The target was a KTSC domain-containing protein, possibly a single domain of it: MQRLPVSSSNIASIGYDAQSETLEVEFLDGSVYQYFNVPSGTYEGLMAASSHGSYLNSHVKGTYQYQKL

The starting binder was an antibody Fv: VH: EVKLLESGPGLVQPSQTLSLTCTVSGFSVTDYRMSWVRQPPGKGLEWIAAISSSGKTDYNSALKSRLSINRDTSKSQVFLKMNSLQTEDTAIYFCTRIENFEMSWYWGPGTMVTVSS VL: DIQMTQSPPSLSASLGDKVTITCQASQDIHIDLAWYQQKPGKAPRQLIRYASELMLGTPSRFSGSGSGRDFSFSISNVASEDIASYYCLQFDKLFTFGAGTKLEIK

Predicted structure:
Amino acid sequence: MQRLPVSSSNIASIGYDAQSETLEVEFLDGSVYQYFNVPSGTYEGLMAASSHGSYLNSHVKGTYQYQKL
Amino acid sequence: EVKLLESGPGLVQPSQTLSLTCTVSGFSVTDYRMSWVRQPPGKGLEWIAAISSSGKTDYNSALKSRLSINRDTSKSQVFLKMNSLQTEDTAIYFCTRIENFEMSWYWGPGTMVTVSS
Amino acid sequence: DIQMTQSPPSLSASLGDKVTITCQASQDIHIDLAWYQQKPGKAPRQLIRYASELMLGTPSRFSGSGSGRDFSFSISNVASEDIASYYCLQFDKLFTFGAGTKLEIK
Repeated sequence: MQRLPVSSSNIASIGYDAQSETLEVEFLDGSVYQYFNVPSGTYEGLMAASSHGSYLNSHVKGTYQYQKL
Repeated sequence: EVKLLESGPGLVQPSQTLSLTCTVSGFSVTDYRMSWVRQPPGKGLEWIAAISSSGKTDYNSALKSRLSINRDTSKSQVFLKMNSLQTEDTAIYFCTRIENFEMSWYWGPGTMVTVSS
Repeated sequence: DIQMTQSPPSLSASLGDKVTITCQASQDIHIDLAWYQQKPGKAPRQLIRYASELMLGTPSRFSGSGSGRDFSFSISNVASEDIASYYCLQFDKLFTFGAGTKLEIK
């Protein structure tokens, strides 16, 4: 999955696949996580957020199943 | 077993350059974000620098002009260089490892640096 | 740059008390706040992340709350092992520690 770099103190890049509804997040420590069944509106909210890390924690983490790659 | 161990000169004079080394074992410095935090005696904690797994560096803005963070992955080491030392730079300097998903910090025991003429 | 104002700078409690420490950020940091415990001569230990989430191994008598700019940390049923200094850390824009709170048991 292609990811876009973001300006964040925590996250390095974010990618989204609308067909599979899969959100992919790379962190500054190099770890990568995939979140499943994520609506495109949530991805758009994440990309527009003033804090990507806070949005991820509040609206994604704990709401969607995930795996570490 | 994960270990972080700071080493440095102990005593340095004002205007000199500080060079600190963090030697790690039990993990690769490219698999984590590494950082430095200092604590003046009897005072609070101050974050000063970080280096990402990809090598991106970030610095405390008040200190940025005097700081450099680097690493040598083959030696399992992270370095901090601070120019133009002043007495206010006297502190314990901690090496830290950051796991970003959990926002989990692992700390070395720290090394004391005294800046005095 | 984000400044953190931590209060109080020190406090004294009896065993079994509930104590509360606050941190105020100079701007919205959402929930990007951690709490640390530091015993004399030791490196800090992380107790709480994302304002309210206990780290593995943190006793349940520790709690955190808040969002935006105003955050609280509480210890219920204070024990002698809680003698330490406590720091908040914002991680929304780089990193800023609060000035710390020294907890003493009387």

The site spanned target loops (Ser9, Asn10, Leu28, Asp29, Ser50, Ser51), strands (including Phe27, Tyr33 and Tyr66) and helical residues (including Ser54, Asn57 and Lys61). Antibody residues are marked HC or LC for heavy or light chain and numbered sequentially along each; unmarked residues belong to the target. All structures and outcomes here were computed, and real binding may differ. Each trial was compared with the baseline, the best design up to that point.

The first trial paired LC D32Y with LC F91H, and predicted affinity fell. LC Asp32, in CDR-L1, had hydrogen-bonded to Ser51 and Ser54, whereas LC Phe91, in CDR-L3, only grazed Ser9. The variant could not be placed reliably. A bulky tyrosine may have disrupted the serine bonds, but neither substitution was tested alone.

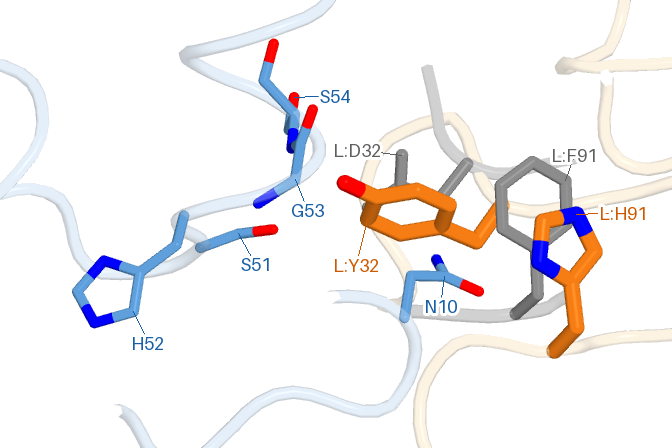
LC D32Y and F91H near target Ser51 and Ser54, with old side chains gray, new ones orange and target residues blue. Each close-up shows one of several predicted models, with close polar atoms joined by dashes; the description keeps to bonds found in a majority of the models.

HC S52V with LC E53T left predicted affinity about the same. In CDR-H2, valine packed against Leu28, which serine had hardly reached. In CDR-L2, threonine gave up the glutamate's hydrogen bond to Asn57 and salt bridge with Lys61. HC Ser53 also lost hydrogen bonds, while the HC Phe101 backbone gained one to Lys61. Gains and losses may have cancelled, and the baseline stayed.

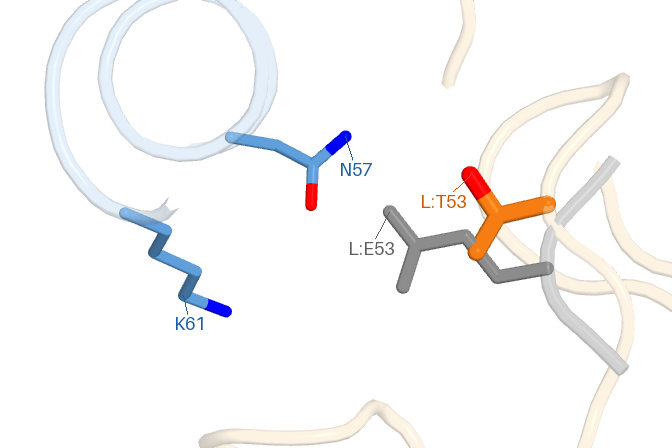
LC E53T beside target Asn57 and Lys61.

HC E99G, in CDR-H3, ranked worse. The glutamate had sat near the similarly charged Asp29, yet removing it left the model unsure of the complex. Glycine may have made the loop too flexible.

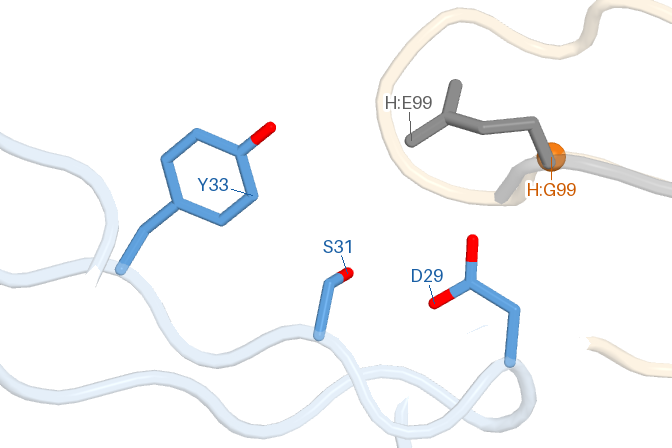
HC E99G near target Asp29 and Tyr33.

HC R33H, in CDR-H1, was a predicted gain and became the baseline. Histidine kept the packing against Leu28 and Asp29 but lost arginine's hydrogen bond to the Ser9 backbone, and HC Glu99 no longer lay close to Asp29. The compact ring may have fitted between these target loops more comfortably.

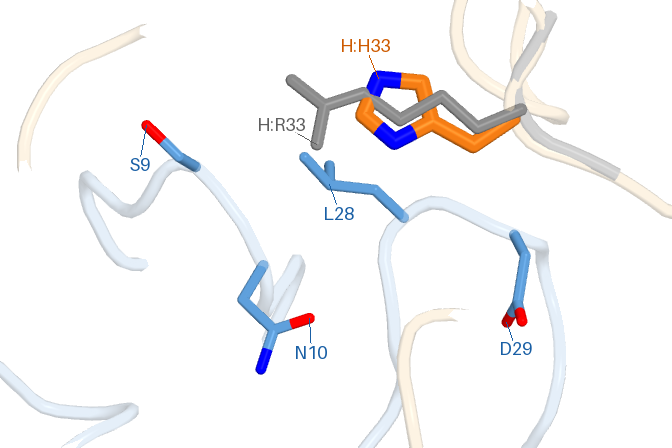
HC R33H with target Ser9, Leu28 and Asp29.

With LC Y50H and LC L94M, predicted affinity was lower. Histidine, in CDR-L2, still packed on Asn57, but its hydrogen bond went to that residue, where tyrosine's had gone to Asn10. Methionine, in CDR-L3, lost the backbone bond to Ser9, although LC Phe91 gained one. LC Glu53 also lost its bond to Asn57. The cost could not be assigned to either substitution.

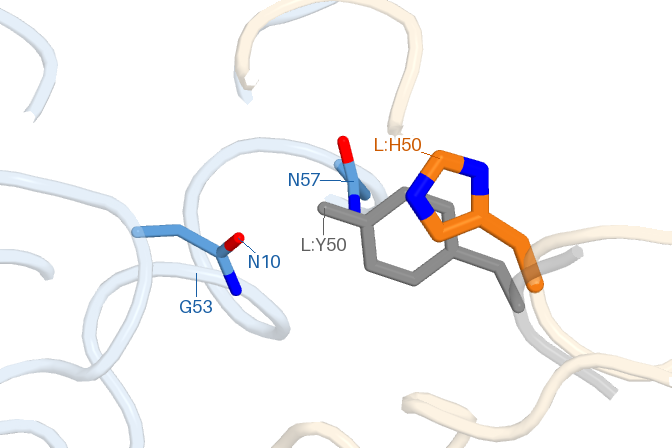
LC Y50H near target Asn10 and Asn57.

LC F91Y with LC D92L raised predicted affinity, and both CDR-L3 substitutions were kept. Tyrosine, like phenylalanine, only brushed Ser9. Leucine preserved the backbone bond to Ser9 and replaced aspartate's hydrogen bond to Ser51 with packing. An uncharged side chain may be easier to bury there, though either substitution could have supplied the gain.

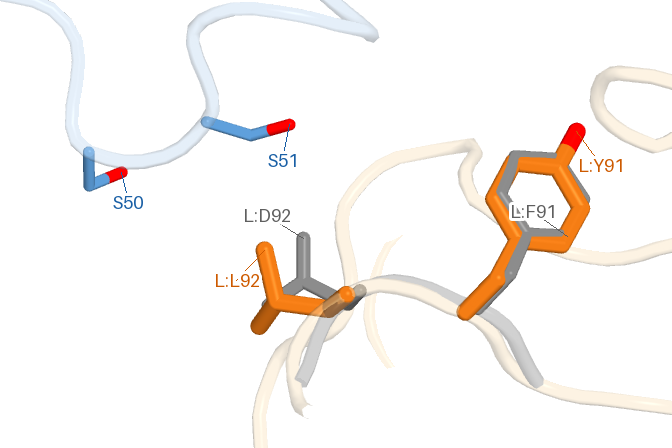
LC D92L and F91Y with target Ser50 and Ser51.

HC S52V with HC N100F produced a large predicted loss and no dependable pose. HC Ser52 had rested on Leu28, while HC Asn100, in CDR-H3, had hydrogen-bonded to Asn10 and Asp29 and packed against both and Phe27. A phenyl ring cannot replace an amide's hydrogen bonds. Since the valine had been tolerated in an earlier pair, HC N100F was the likelier cause.

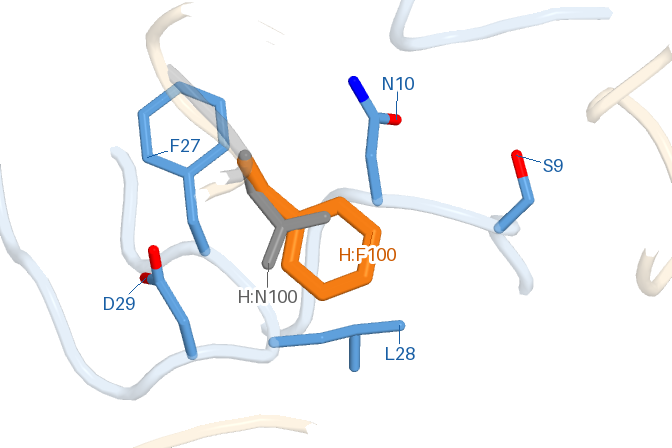
HC N100F among target Asn10, Phe27 and Asp29.

LC Y91D ranked far worse. The tyrosine had scarcely met Ser9 and the variant's placement was uncertain, so target contacts offered no explanation. The ring may have supported the antibody's own loops in a way that a small, charged side chain could not.

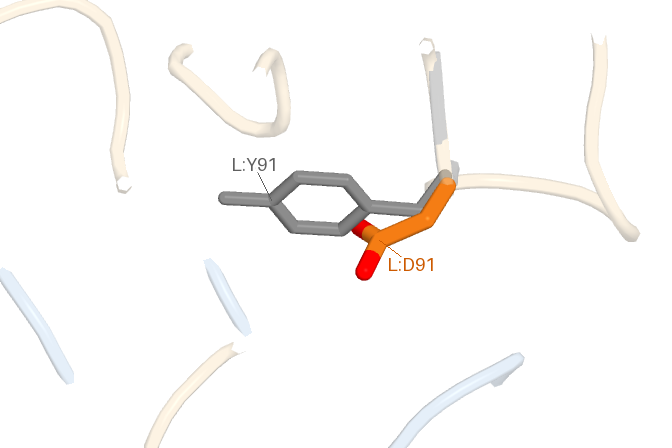
LC Y91D laid onto the earlier design's pose, with no target residue close enough to draw.

LC L92F was predicted to be tolerated, with no clear change, so leucine stayed. Phenylalanine extended the packing from Ser51 to Ser50 but lost the backbone hydrogen bond to Ser9, apparently an even trade.

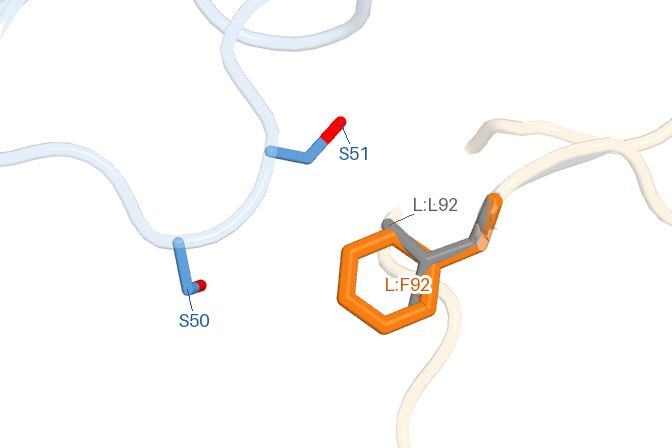
LC L92F beside target Ser50 and Ser51.

With HC Y32N and HC F101I, predicted affinity fell sharply and no convincing complex emerged. HC Tyr32, in CDR-H1, had shared a backbone-to-backbone hydrogen bond with Asp29. HC Phe101, in CDR-H3, had packed against Phe27, Tyr33, Lys61 and Tyr66. Branched isoleucine may have suited that largely aromatic patch poorly, but the pairing left the cause open.

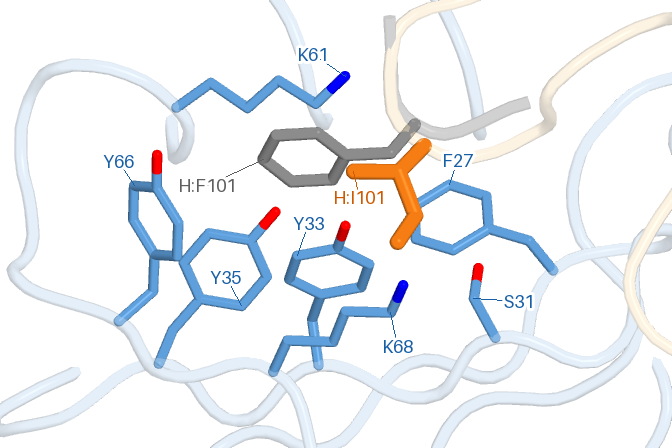
HC F101I laid onto the earlier design's pose, near target Phe27, Tyr33 and Tyr66.

LC D32S was predicted to be very damaging. Aspartate had bonded to both Ser51 and Ser54, and without it the binding mode was uncertain. Serine is polar, but probably lacked the reach and charge to hold both partners.

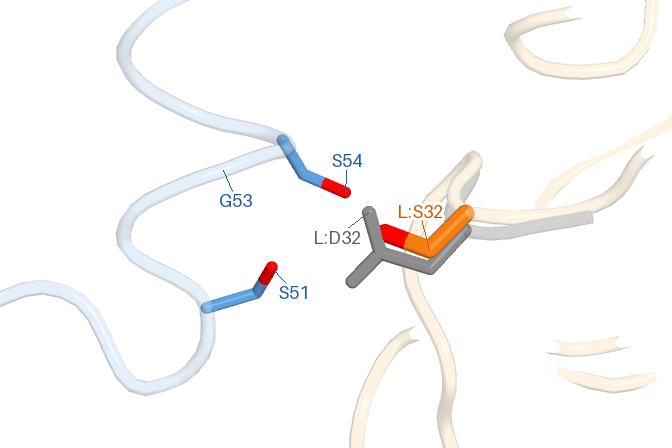
LC D32S laid onto the earlier design's pose, near target Ser51 and Ser54.

HC F101A lowered predicted affinity. Alanine retained the backbone bond to Lys61 and still touched Phe27 and Tyr33, but no longer packed against Lys61 or Tyr66. A methyl group probably left unfilled much of the space the ring had covered.

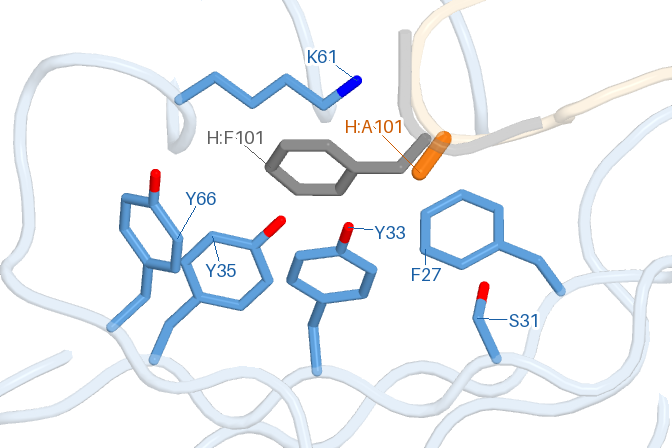
HC F101A with target Phe27, Tyr33, Lys61 and Tyr66.

HC E99R was predicted to be advantageous and was carried forward. The glutamate, which in this baseline again lay near Asp29, gave way to an arginine near Lys68, itself a like-charge pairing. No new attraction explained the gain. Relieving repulsion with Asp29 while keeping a long side chain may have helped, which would also fit the earlier loss with glycine.

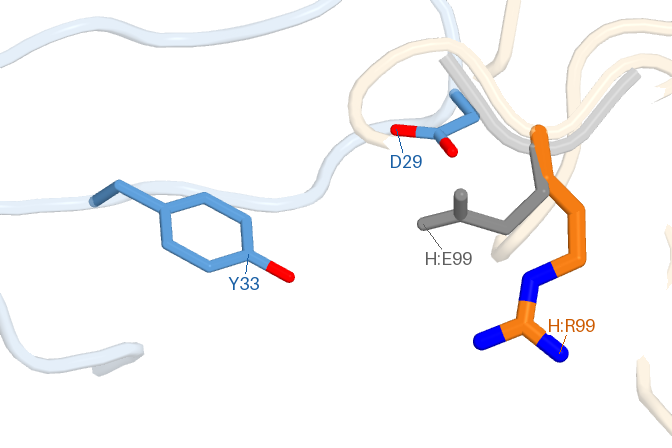
HC E99R near target Asp29 and Tyr33.

HC Y32G ranked better and joined the baseline. Glycine lost the backbone bond to Asp29 and made only glancing contact with it and Leu28. The contacts did not account for the improvement, although removing the ring may have let CDR-H1 settle differently.

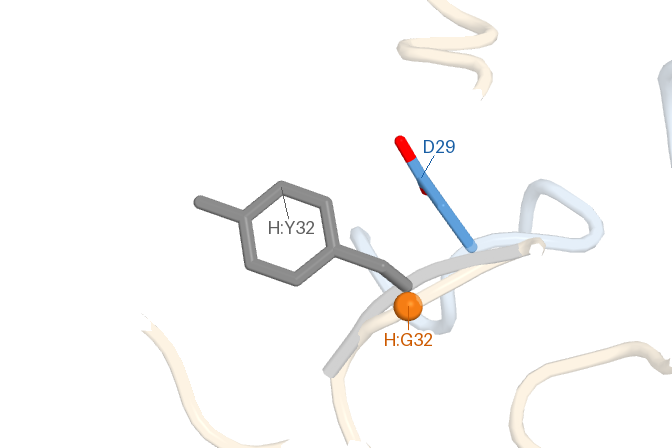
HC Y32G beside target Asp29.

HC H33R, a return to the starting residue, ranked much worse. Arginine again bonded to the Ser9 backbone and packed on Leu28 and Asp29, and HC Gly32 gained a backbone bond to Asp29, but LC Phe95 lost its packing on Ser9. Histidine was thus preferred in both backgrounds, suggesting that fit mattered more here than added hydrogen bonds.

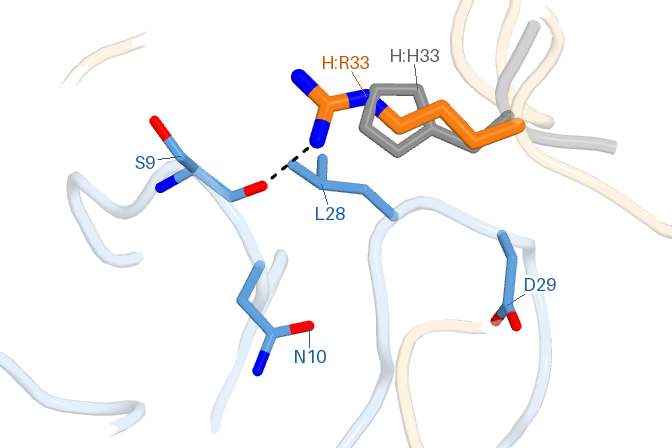
HC H33R with target Ser9, Leu28 and Asp29.

LC I31P with LC L92F was a predicted loss. Proline, in CDR-L1, still packed on Ser54 but lost the backbone hydrogen bond to it, consistent with proline having no amide hydrogen. Phenylalanine again traded the Ser9 bond for contact with Ser50. Because LC L92F alone had been roughly neutral, proline was the more probable cause.

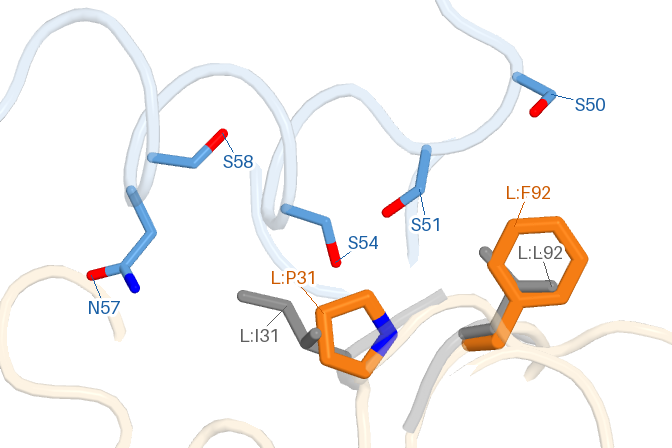
LC L92F and I31P near target Ser50, Ser51 and Ser54.

LC D32N sent predicted affinity steeply down, and the model could not settle on a pose. Asparagine nearly matches aspartate in shape, so the bonds to Ser51 and Ser54 seemed to depend on a charged carboxylate, whose oxygens can both accept hydrogen bonds.

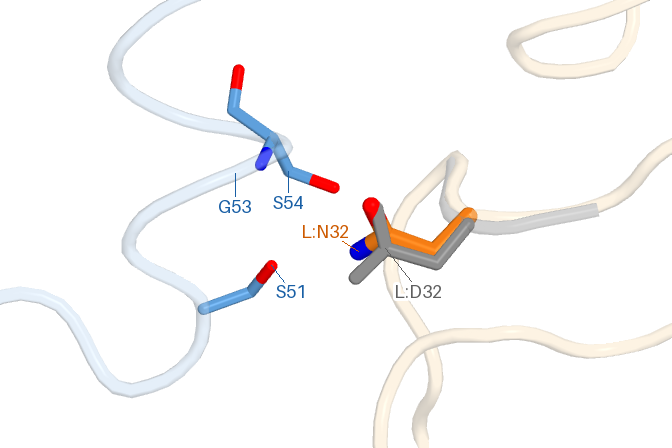
LC D32N laid onto the earlier design's pose, near target Ser51 and Ser54.

The best design carried HC Y32G, R33H and E99R with LC F91Y and D92L. It ranked far better than the start and had a confidently predicted interface: VH: EVKLLESGPGLVQPSQTLSLTCTVSGFSVTDGHMSWVRQPPGKGLEWIAAISSSGKTDYNSALKSRLSINRDTSKSQVFLKMNSLQTEDTAIYFCTRIRNFEMSWYWGPGTMVTVSS VL: DIQMTQSPPSLSASLGDKVTITCQASQDIHIDLAWYQQKPGKAPRQLIRYASELMLGTPSRFSGSGSGRDFSFSISNVASEDIASYYCLQYLKLFTFGAGTKLEIK

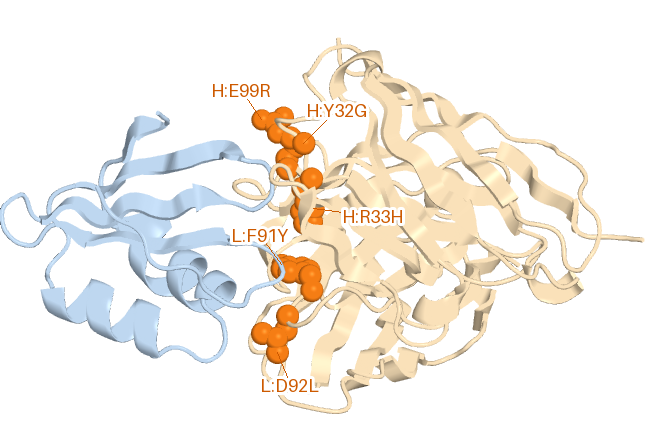
The final complex, with the target pale blue, the binder pale orange and side chains that differ from the start as orange spheres.

Against this target, the predictions favored a carboxylate at LC 32 for Ser51 and Ser54, and an aromatic ring at HC 101 for the patch around Phe27, Tyr33 and Tyr66. Less directly, they supported a small amide at HC 100 for Asn10 and Asp29, and a backbone at LC 31 free to bond with Ser54. Near Leu28 and Asp29, they preferred glycine at HC 32, histidine at HC 33 and arginine at HC 99. The best CDR-L3 combined tyrosine at LC 91 with leucine at LC 92 against Ser51, where phenylalanine did about as well.

The predictions argued against even conservative replacement of LC Asp32, and against shrinking HC Phe101, aspartate at LC 91, arginine at HC 33, glycine at HC 99 and probably proline at LC 31.